Target, the catalytic subunit of molybdopterin synthase (possibly one domain of it): MSIHVDVTDAVLDPVTALDHCSAPGHGAADLFIGRVRDINLGRQVLAVSYDLHAVLCRNVFSEICAEARQQWGEGIHLWLAHRHGRLEVGEASVIAAASSRHRDESFKACRYLVEQMKHRAPIWKQEHYFDGDSEWVKGHALCGGSGDR
Starting binder, a minibinder of 82 residues: QLSPSEIMDKIIEFYKNGDAEQIVEFLKRLEKRSKEKASDDDDDDDDDVYFPFDKKVHLEELKKYIEFQGLDSDLFDYIANF

Predicted starting complex, target first:
Amino acid sequence: MSIHVDVTDAVLDPVTALDHCSAPGHGAADLFIGRVRDINLGRQVLAVSYDLHAVLCRNVFSEICAEARQQWGEGIHLWLAHRHGRLEVGEASVIAAASSRHRDESFKACRYLVEQMKHRAPIWKQEHYFDGDSEWVKGHALCGGSGDR
Amino acid sequence: QLSPSEIMDKIIEFYKNGDAEQIVEFLKRLEKRSKEKASDDDDDDDDDVYFPFDKKVHLEELKKYIEFQGLDSDLFDYIANF
Repeated sequence: MSIHVDVTDAVLDPVTALDHCSAPGHGAADLFIGRVRDINLGRQVLAVSYDLHAVLCRNVFSEICAEARQQWGEGIHLWLAHRHGRLEVGEASVIAAASSRHRDESFKACRYLVEQMKHRAPIWKQEHYFDGDSEWVKGHALCGGSGDR
Repeated sequence: QLSPSEIMDKIIEFYKNGDAEQIVEFLKRLEKRSKEKASDDDDDDDDDVYFPFDKKVHLEELKKYIEFQGLDSDLFDYIANF
């Protein structure tokens, strides 16, 4: 299958994503890894917990991947997985990958997976700061925030 | 305390059972608790820095679930107007 979507509590493996995103006719592949950072909103972060509704997330991820194929070619390979549970600083929360005949489609499809997932997927996060935990919030900042760049 | 996905699971289960009254009661309790936290009881919330329950977010996710699963949407219209 050219599309793979997943939500999991297991460590995400970028090598598996790149192996999926390959084919003899594919001259390009791109990988995005989103990792937990040690700072958010000026506060020191120890960890982030991700909560998600698995059925909804898989359906949204599948829709996003189908849209990307419609835009950049039915032959592209796509991989989109998000981890849930408590993640320490430096751990990957999301991996998105795309491969295609030429580099332009691969760049665009990979970017689309990440941007659409952050905007549409029902994923919540709770920051575990050095000085106390945040509330559960949707998994990306609203407009005006710089944390998603 | 329930996580956002656990809240969604309860809402979905009540919806599948056709329990509109239970969904409305559950959402009203969550909304009330959320407003009390925003108004700030000066007491001991267990260290908590809570964000309020977001009725709009949870109802939007329920609507998506109903559409994905092909469930009857008539009950949703009733729930969304409480």

Where does this binder sit? On the target, the site combines helix residues (Val55, Leu56, Asn59, Val60, Glu63, Arg120), strand residues (Asp51, Leu52, Trp124) and loop residues (His53, Ala121, Pro122, Glu135, Trp136, Lys138). So it offers two tryptophans, a greasy patch around Leu56, and charges of both signs.

The starting binder meets it with its first helix, its third helix and some loop. Near the front, Ser3 and Ser5 hydrogen-bond to target Asp51, and Asp9 to target His53. On the third helix, Glu61, Lys64, Tyr65 and Phe68 face the target. Nobody has measured binding here: the structures and the effects of every change are a prediction model's output.

Each change is made on the parent sequence, meaning the best design so far. At first, that is the starting binder.

## Round 1: position 57

Q: Val57, on the binder's third helix, only grazes target Trp124 and Lys138. The change is V57Q, valine to glutamine. What does it do to the interaction with the target?

A: It tightens it, and by a large margin in the prediction, so V57Q joins the parent sequence. Gln57 now hydrogen-bonds to target Trp124 and lies against both Trp124 and Lys138. Elsewhere, binder Lys37 forms a salt bridge with target Glu135, and binder Tyr50 rests on target Trp136. A likely reason is that glutamine can hydrogen-bond through its side chain, while valine cannot.

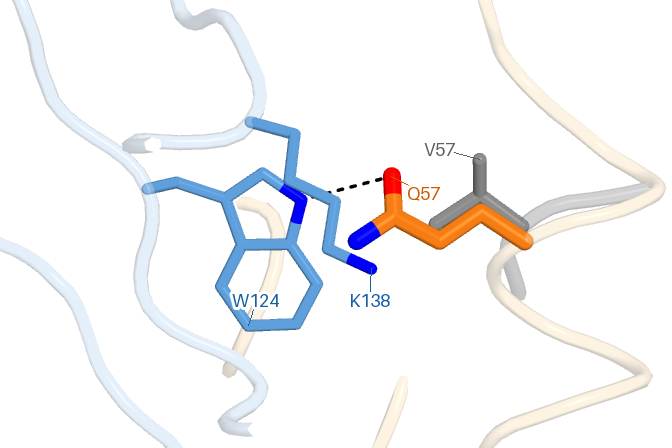
Close-up of V57Q, with the old side chain in gray, the new one in orange, and target residues Trp124 and Lys138 in blue. The close-ups each come from a single predicted structure, whose polar contacts are dashed; some don't hold up in repeat predictions, and the text doesn't count them.

## Round 2: position 48

Q: Asp48 ends a long run of aspartates in a binder loop and has no lasting contact with the target. Does the D48P variant, which puts proline there, lose affinity for the target?

A: Yes, some affinity is predicted to be lost, and the parent sequence stays as it was. Pro48 makes no lasting contact either. The visible loss is nearby: binder Phe51 gives up its backbone hydrogen bond to target Glu135 and its packing there. Perhaps proline's rigid backbone disturbs the loop that positions Phe51.

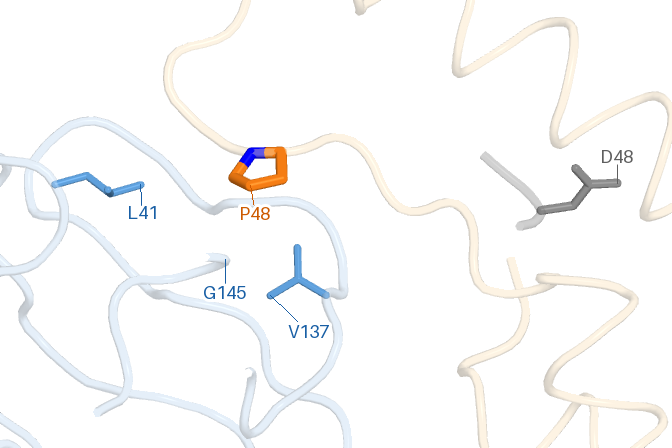
Close-up of D48P, with the old binder laid onto the new pose and target residues Leu41, Val137 and Gly145 drawn.

## Round 3: position 3

Q: Ser3, in the loop before the binder's first helix, hydrogen-bonds to target Asp51. Suppose the parent sequence acquires S3T, serine to threonine. Which way would binding move?

A: Probably nowhere; the prediction is flat, and the change is not carried forward. Thr3 keeps the hydrogen bond to Asp51 and also leans on target Trp136. Both residues carry a hydroxyl, which may be what matters here; the added contact brings no clear benefit.

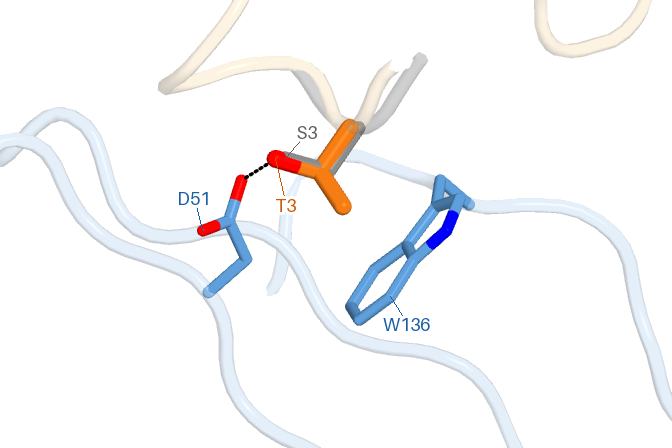
Close-up of S3T, with target residues Asp51 and Trp136 drawn.

## Round 4: position 64

Q: Lys64, on the third helix, uses its side chain to hydrogen-bond to the backbone of target Arg120. The change is K64D, which swaps a positive charge for a negative one. If this variant were built, would it beat the parent sequence at binding the target?

A: Probably not; the two are predicted to come out about even, so the parent sequence stands. Asp64 loses the bond and merely skims target Leu56. Binder Met8 also leaves target His53, and Gln57 loses its hydrogen bond to Trp124. In return, binder Glu61 reaches Leu56 and hydrogen-bonds to Trp124, while Tyr50 settles on Trp124. The gains and losses may simply offset each other.

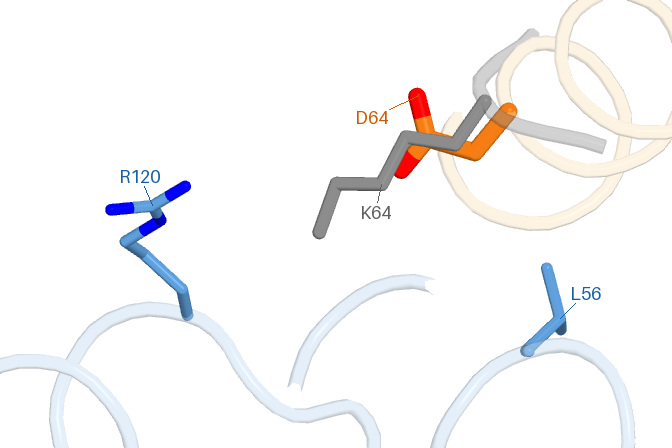
Close-up of K64D, with target residues Leu56 and Arg120 drawn.

## Round 5: position 61

Q: Glu61, one turn before Lys64 on the third helix, rests against target Pro122 in the parent sequence. The change is E61H, glutamate to histidine. Keep or toss, binding-wise?

A: Keep; binding is predicted to improve, and E61H joins V57Q in the parent sequence. His61 spreads over target Leu56, Pro122 and Trp124. Binder Lys64 exchanges its bond to the Arg120 backbone for a salt bridge with target Glu63, while Tyr65 loses its packing on Leu56. Histidine's aromatic ring probably suits this tryptophan-lined surface better than a charged carboxylate does.

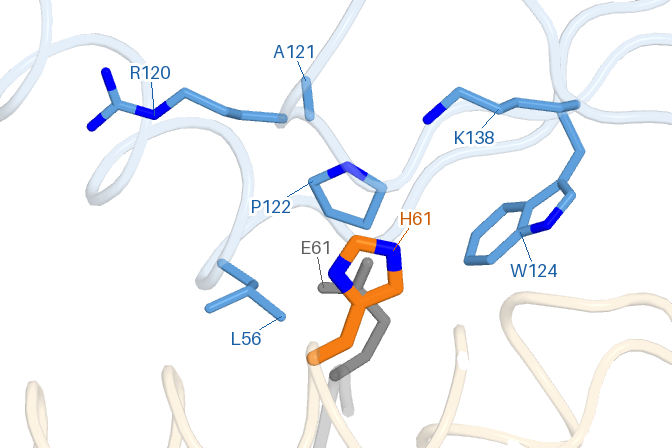
Close-up of E61H, with target residues Leu56, Arg120, Ala121, Pro122, Trp124 and Lys138 drawn.

## Round 6: position 64 again

Q: In the new parent sequence, Lys64 forms a salt bridge with target Glu63. The change is K64E, lysine to glutamate. Does it turn this into a better or a worse binder?

A: A worse one, by prediction, so lysine stays. Glu64 has only slight contact with target Leu56 and Val60, and the salt bridge is gone. Two negative charges cannot pair as lysine and glutamate do. K64D came out even earlier, but Lys64 had no salt bridge to lose in that parent.

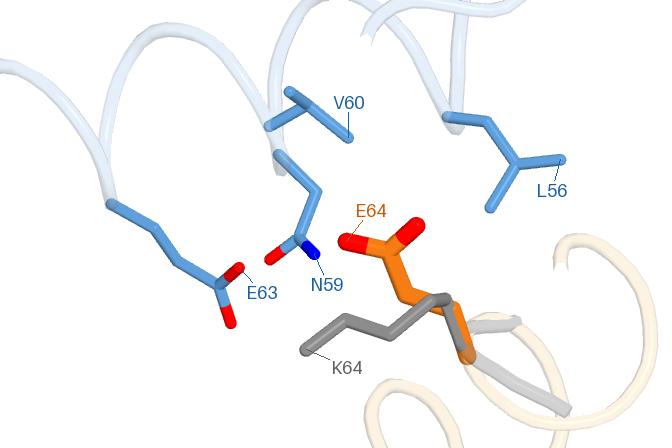
Close-up of K64E, with target residues Leu56, Asn59, Val60 and Glu63 drawn.

## Round 7: position 58

Q: His58, beside Gln57 on the third helix, lies against target Trp124. What does H58N, histidine to asparagine, do to the interaction with the target?

A: It loosens it, according to the prediction, and the parent sequence is unchanged. Asn58 holds no lasting contact with the target. Binder Tyr50 also comes away from Trp136, and Phe51 loses both its backbone hydrogen bond to Glu135 and its packing there. Asparagine has no aromatic ring to set against a tryptophan, which may be why the contact disappears.

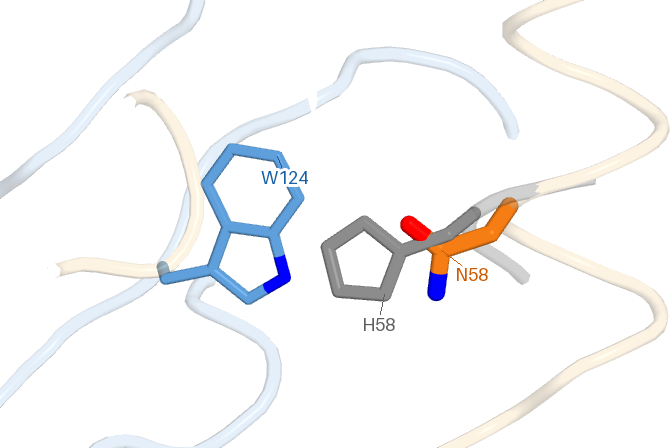
Close-up of H58N, with target residue Trp124 drawn.

## Round 8: position 68

Q: Phe68, toward the end of the third helix, covers target Leu56, Asn59, Val60 and Glu63. Does the F68Q variant, with glutamine in its place, lose affinity for the target?

A: Yes, a loss is predicted, and phenylalanine stays. Gln68 hydrogen-bonds to target Asn59 and packs there, but no longer covers the other three residues. Binder Lys64 and Tyr65 move onto Leu56 as His61 leaves it. The new hydrogen bond apparently does not repay the lost greasy surface.

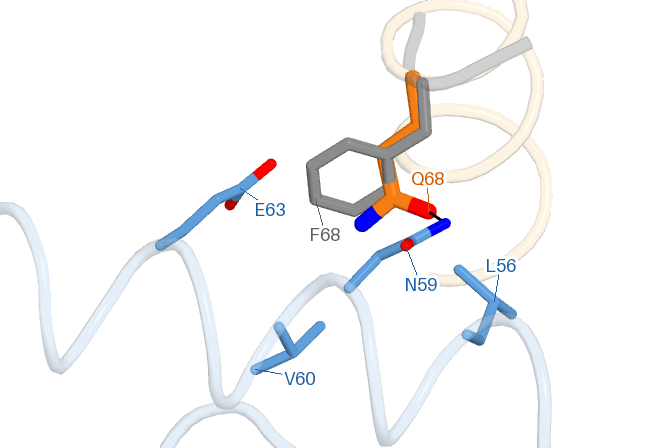
Close-up of F68Q, with target residues Leu56, Asn59, Val60 and Glu63 drawn.

## Round 9: position 68 again

Q: Phe68 still covers those same four target residues. Suppose the parent sequence acquires F68N, placing the shorter asparagine there. Which way would binding move?

A: Downward, most likely, and a long way; the parent sequence stays put. Asn68 touches only target Asn59, without a hydrogen bond. Binder Met8 and Tyr65 now reach Leu56, but His61 leaves both Leu56 and Trp124. Asparagine is small as well as polar, so it probably fills even less of the space that phenylalanine occupied.

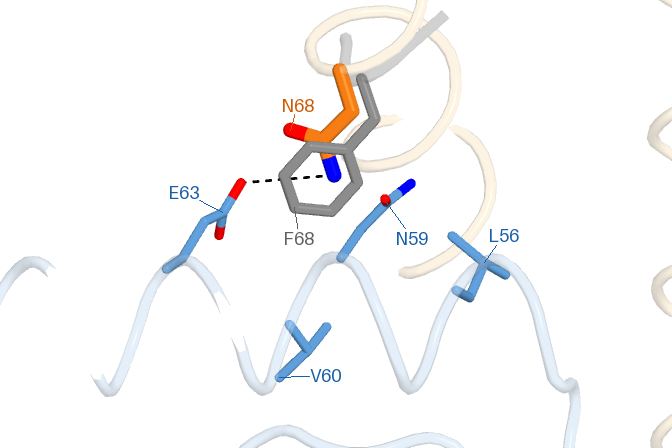
Close-up of F68N, with target residues Leu56, Asn59, Val60 and Glu63 drawn.

## Round 10: position 5

Q: Ser5, at the start of the first helix, hydrogen-bonds to target Asp51 through both its backbone and its side chain. The change is S5Y, serine to tyrosine. If this variant were built, would it beat the parent sequence at binding the target?

A: Probably not; it is predicted to fall far short, and serine stays. Tyr5 keeps the backbone bond and spreads over target Asp51, Leu52 and His53, but loses the side-chain bond. Binder Gln1 gains a hydrogen bond to Glu135, while Asp9 loses its own to His53. Tyrosine may be too bulky for this spot, despite its wider contact.

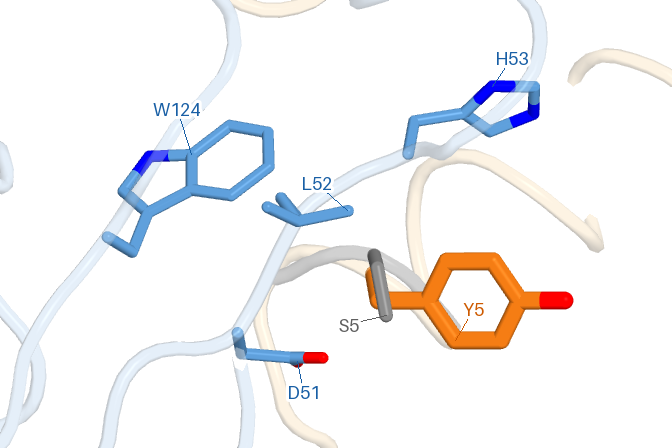
Close-up of S5Y, with target residues Asp51, Leu52, His53 and Trp124 drawn.

## Round 11: position 37

Q: Lys37, on the binder's second helix, forms a salt bridge with target Glu135. The change is K37R, lysine to arginine. Keep or toss, binding-wise?

A: Either; predicted binding is essentially unaffected, and the parent sequence keeps its lysine. Arg37 makes the same salt bridge. Both side chains are long and positively charged, which is probably all that this contact asks for.

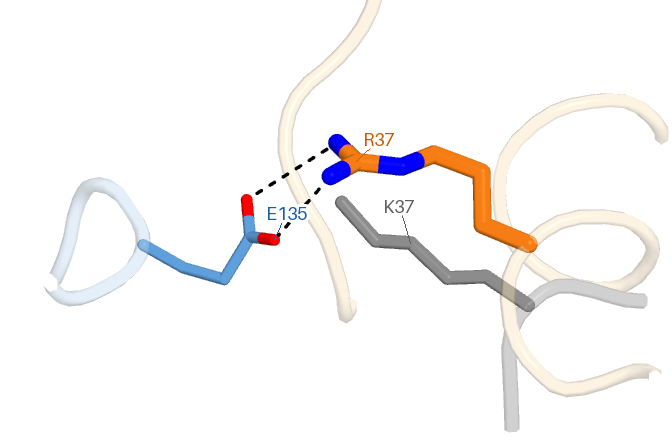
Close-up of K37R, with target residue Glu135 drawn.

## Round 12: position 12

Q: Ile12, on the first helix, packs against target His53. The change is I12V, which trims isoleucine to valine. Does it make a better or a worse binder?

A: Neither; the prediction has it comparable, and isoleucine remains. Val12 has only a light touch on His53. Valine is greasy too, just smaller, so this contact probably contributes little.

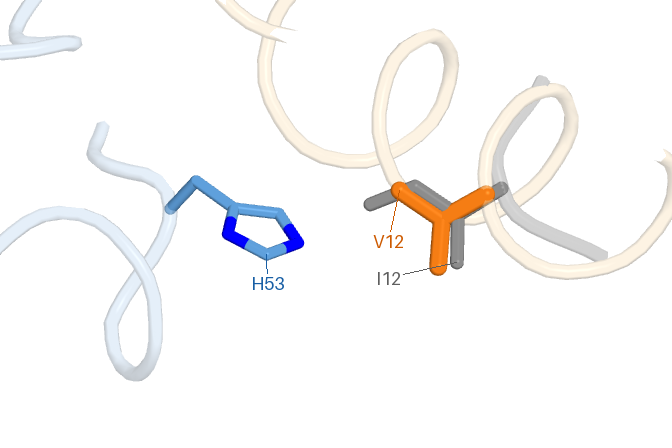
Close-up of I12V, with target residue His53 drawn.

## Round 13: position 57 again

Q: Gln57 hydrogen-bonds to target Trp124 and packs against it. What does Q57L, glutamine to leucine, do to the interaction with the target?

A: It weakens it, in the model's estimate, and glutamine stays. Leu57 only brushes Trp124, and binder Phe51 loses both its backbone hydrogen bond to Glu135 and its packing there. Leucine is about as large as glutamine but cannot hydrogen-bond through its side chain, which fits the result with valine here.

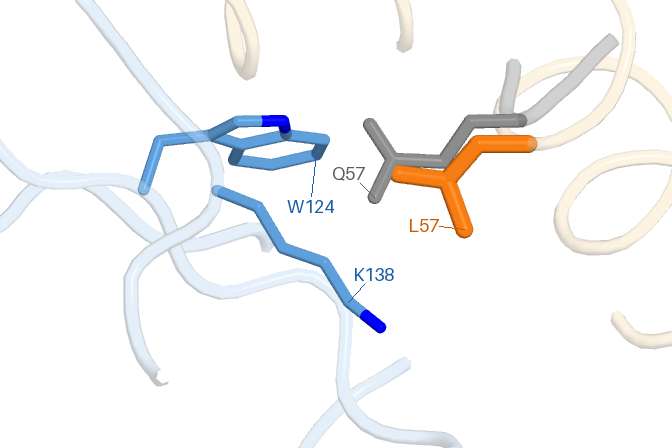
Close-up of Q57L, with target residues Trp124 and Lys138 drawn.

## Round 14: position 9

Q: Asp9, on the first helix, hydrogen-bonds to target His53. Does the D9E variant, one carbon longer, lose affinity for the target?

A: No, affinity is predicted to be preserved, though not raised, so aspartate remains. Glu9 makes the same hydrogen bond to His53. The two side chains share a carboxylate, and the extra length seems to be tolerated.

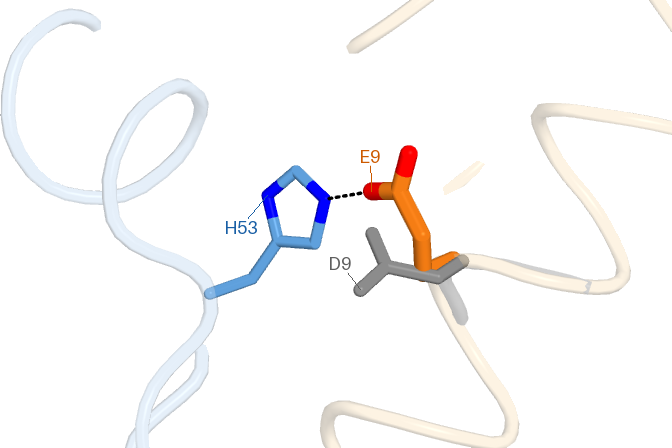
Close-up of D9E, with target residue His53 drawn.

## Round 15: position 5 again

Q: Ser5 still holds target Asp51 with its backbone and side-chain hydrogen bonds. Suppose the parent sequence acquires S5R, bringing a positive charge to that aspartate. Which way would binding move?

A: Downward, most likely, so serine stays again. Arg5 does form a salt bridge with Asp51, and it packs on Asp51, Leu52 and Trp124. But both of Ser5's hydrogen bonds go, as do those of binder Ser3 to Asp51 and Asp9 to His53, and Met8 leaves His53. As with tyrosine, a large side chain here may crowd out its neighbors' contacts.

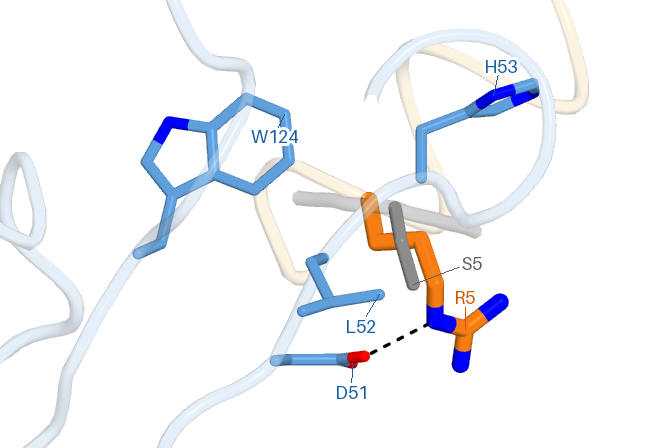
Close-up of S5R, with target residues Asp51, Leu52, His53 and Trp124 drawn.

## Round 16: position 65

Q: Tyr65, on the third helix, makes only light contact with target His53, Val55 and Leu56. The change is Y65L, tyrosine to leucine. If this variant were built, would it beat the parent sequence at binding the target?

A: Probably not; it is predicted to fall far short, and tyrosine stays. Leu65 actually packs more firmly on His53 and Leu56, but the whole binder settles differently. Pro4, Ser5 and Met8 pick up new contacts, while Ile12 leaves His53 and Phe51 loses its hold on Glu135. The contacts at position 65 do not explain so large a drop.

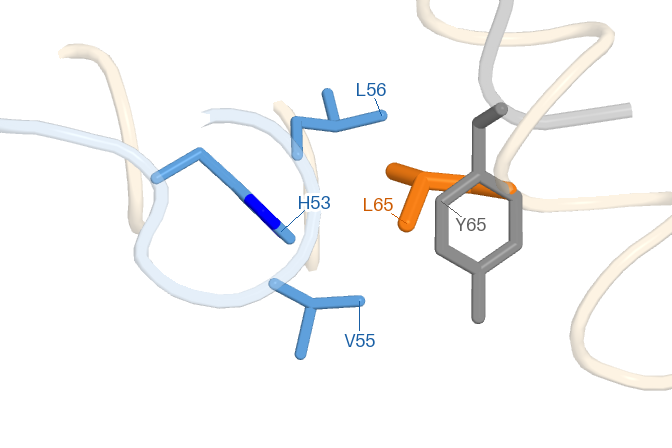
Close-up of Y65L, with target residues His53, Val55 and Leu56 drawn.

## What this target wants

The overall best is the starting binder with V57Q/E61H, predicted to bind far better than the start, with a confidently modelled interface: QLSPSEIMDKIIEFYKNGDAEQIVEFLKRLEKRSKEKASDDDDDDDDDVYFPFDKKQHLEHLKKYIEFQGLDSDLFDYIANF

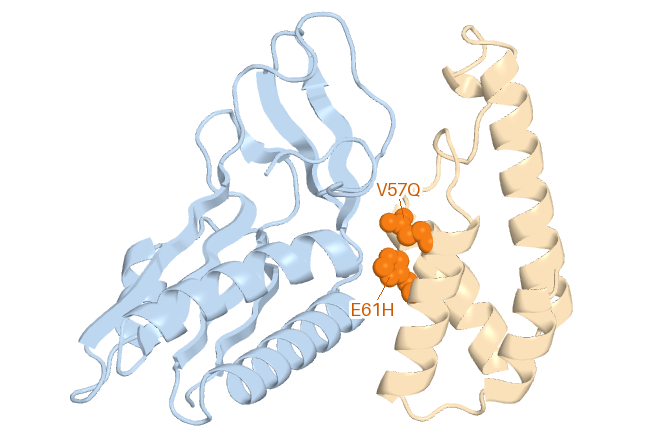
The whole final complex, with the target in pale blue, the binder in pale orange, and the side chains that differ from the start as orange spheres.

So what do the predictions favor? Mostly, a well-fitted third helix. Around target Trp124, they favor glutamine at 57, which can hydrogen-bond where valine and leucine cannot, and histidine at 58 and 61. At 68, they favor a large aromatic side chain over Leu56 and Val60; glutamine costs binding and asparagine costs more. Lysine at 64 looks useful when it pairs with target Glu63, though aspartate was tolerated before that pairing existed. Tyrosine at 65 is worth keeping, for reasons the contacts leave unclear.

On the first helix, position 5 favors small serine: tyrosine and arginine both gain surface and still lose. Elsewhere, keeping the chemistry seems to be enough: a hydroxyl at 3, an acid at 9, a greasy residue at 12, a positive charge at 37.

Finally, avoid proline at 48, and watch the neighboring loop. Phe51 loses its contacts with target Glu135 in four of the weaker variants, D48P, H58N, Q57L and Y65L. That is an association, not a proven cause, since Phe51 itself was never changed.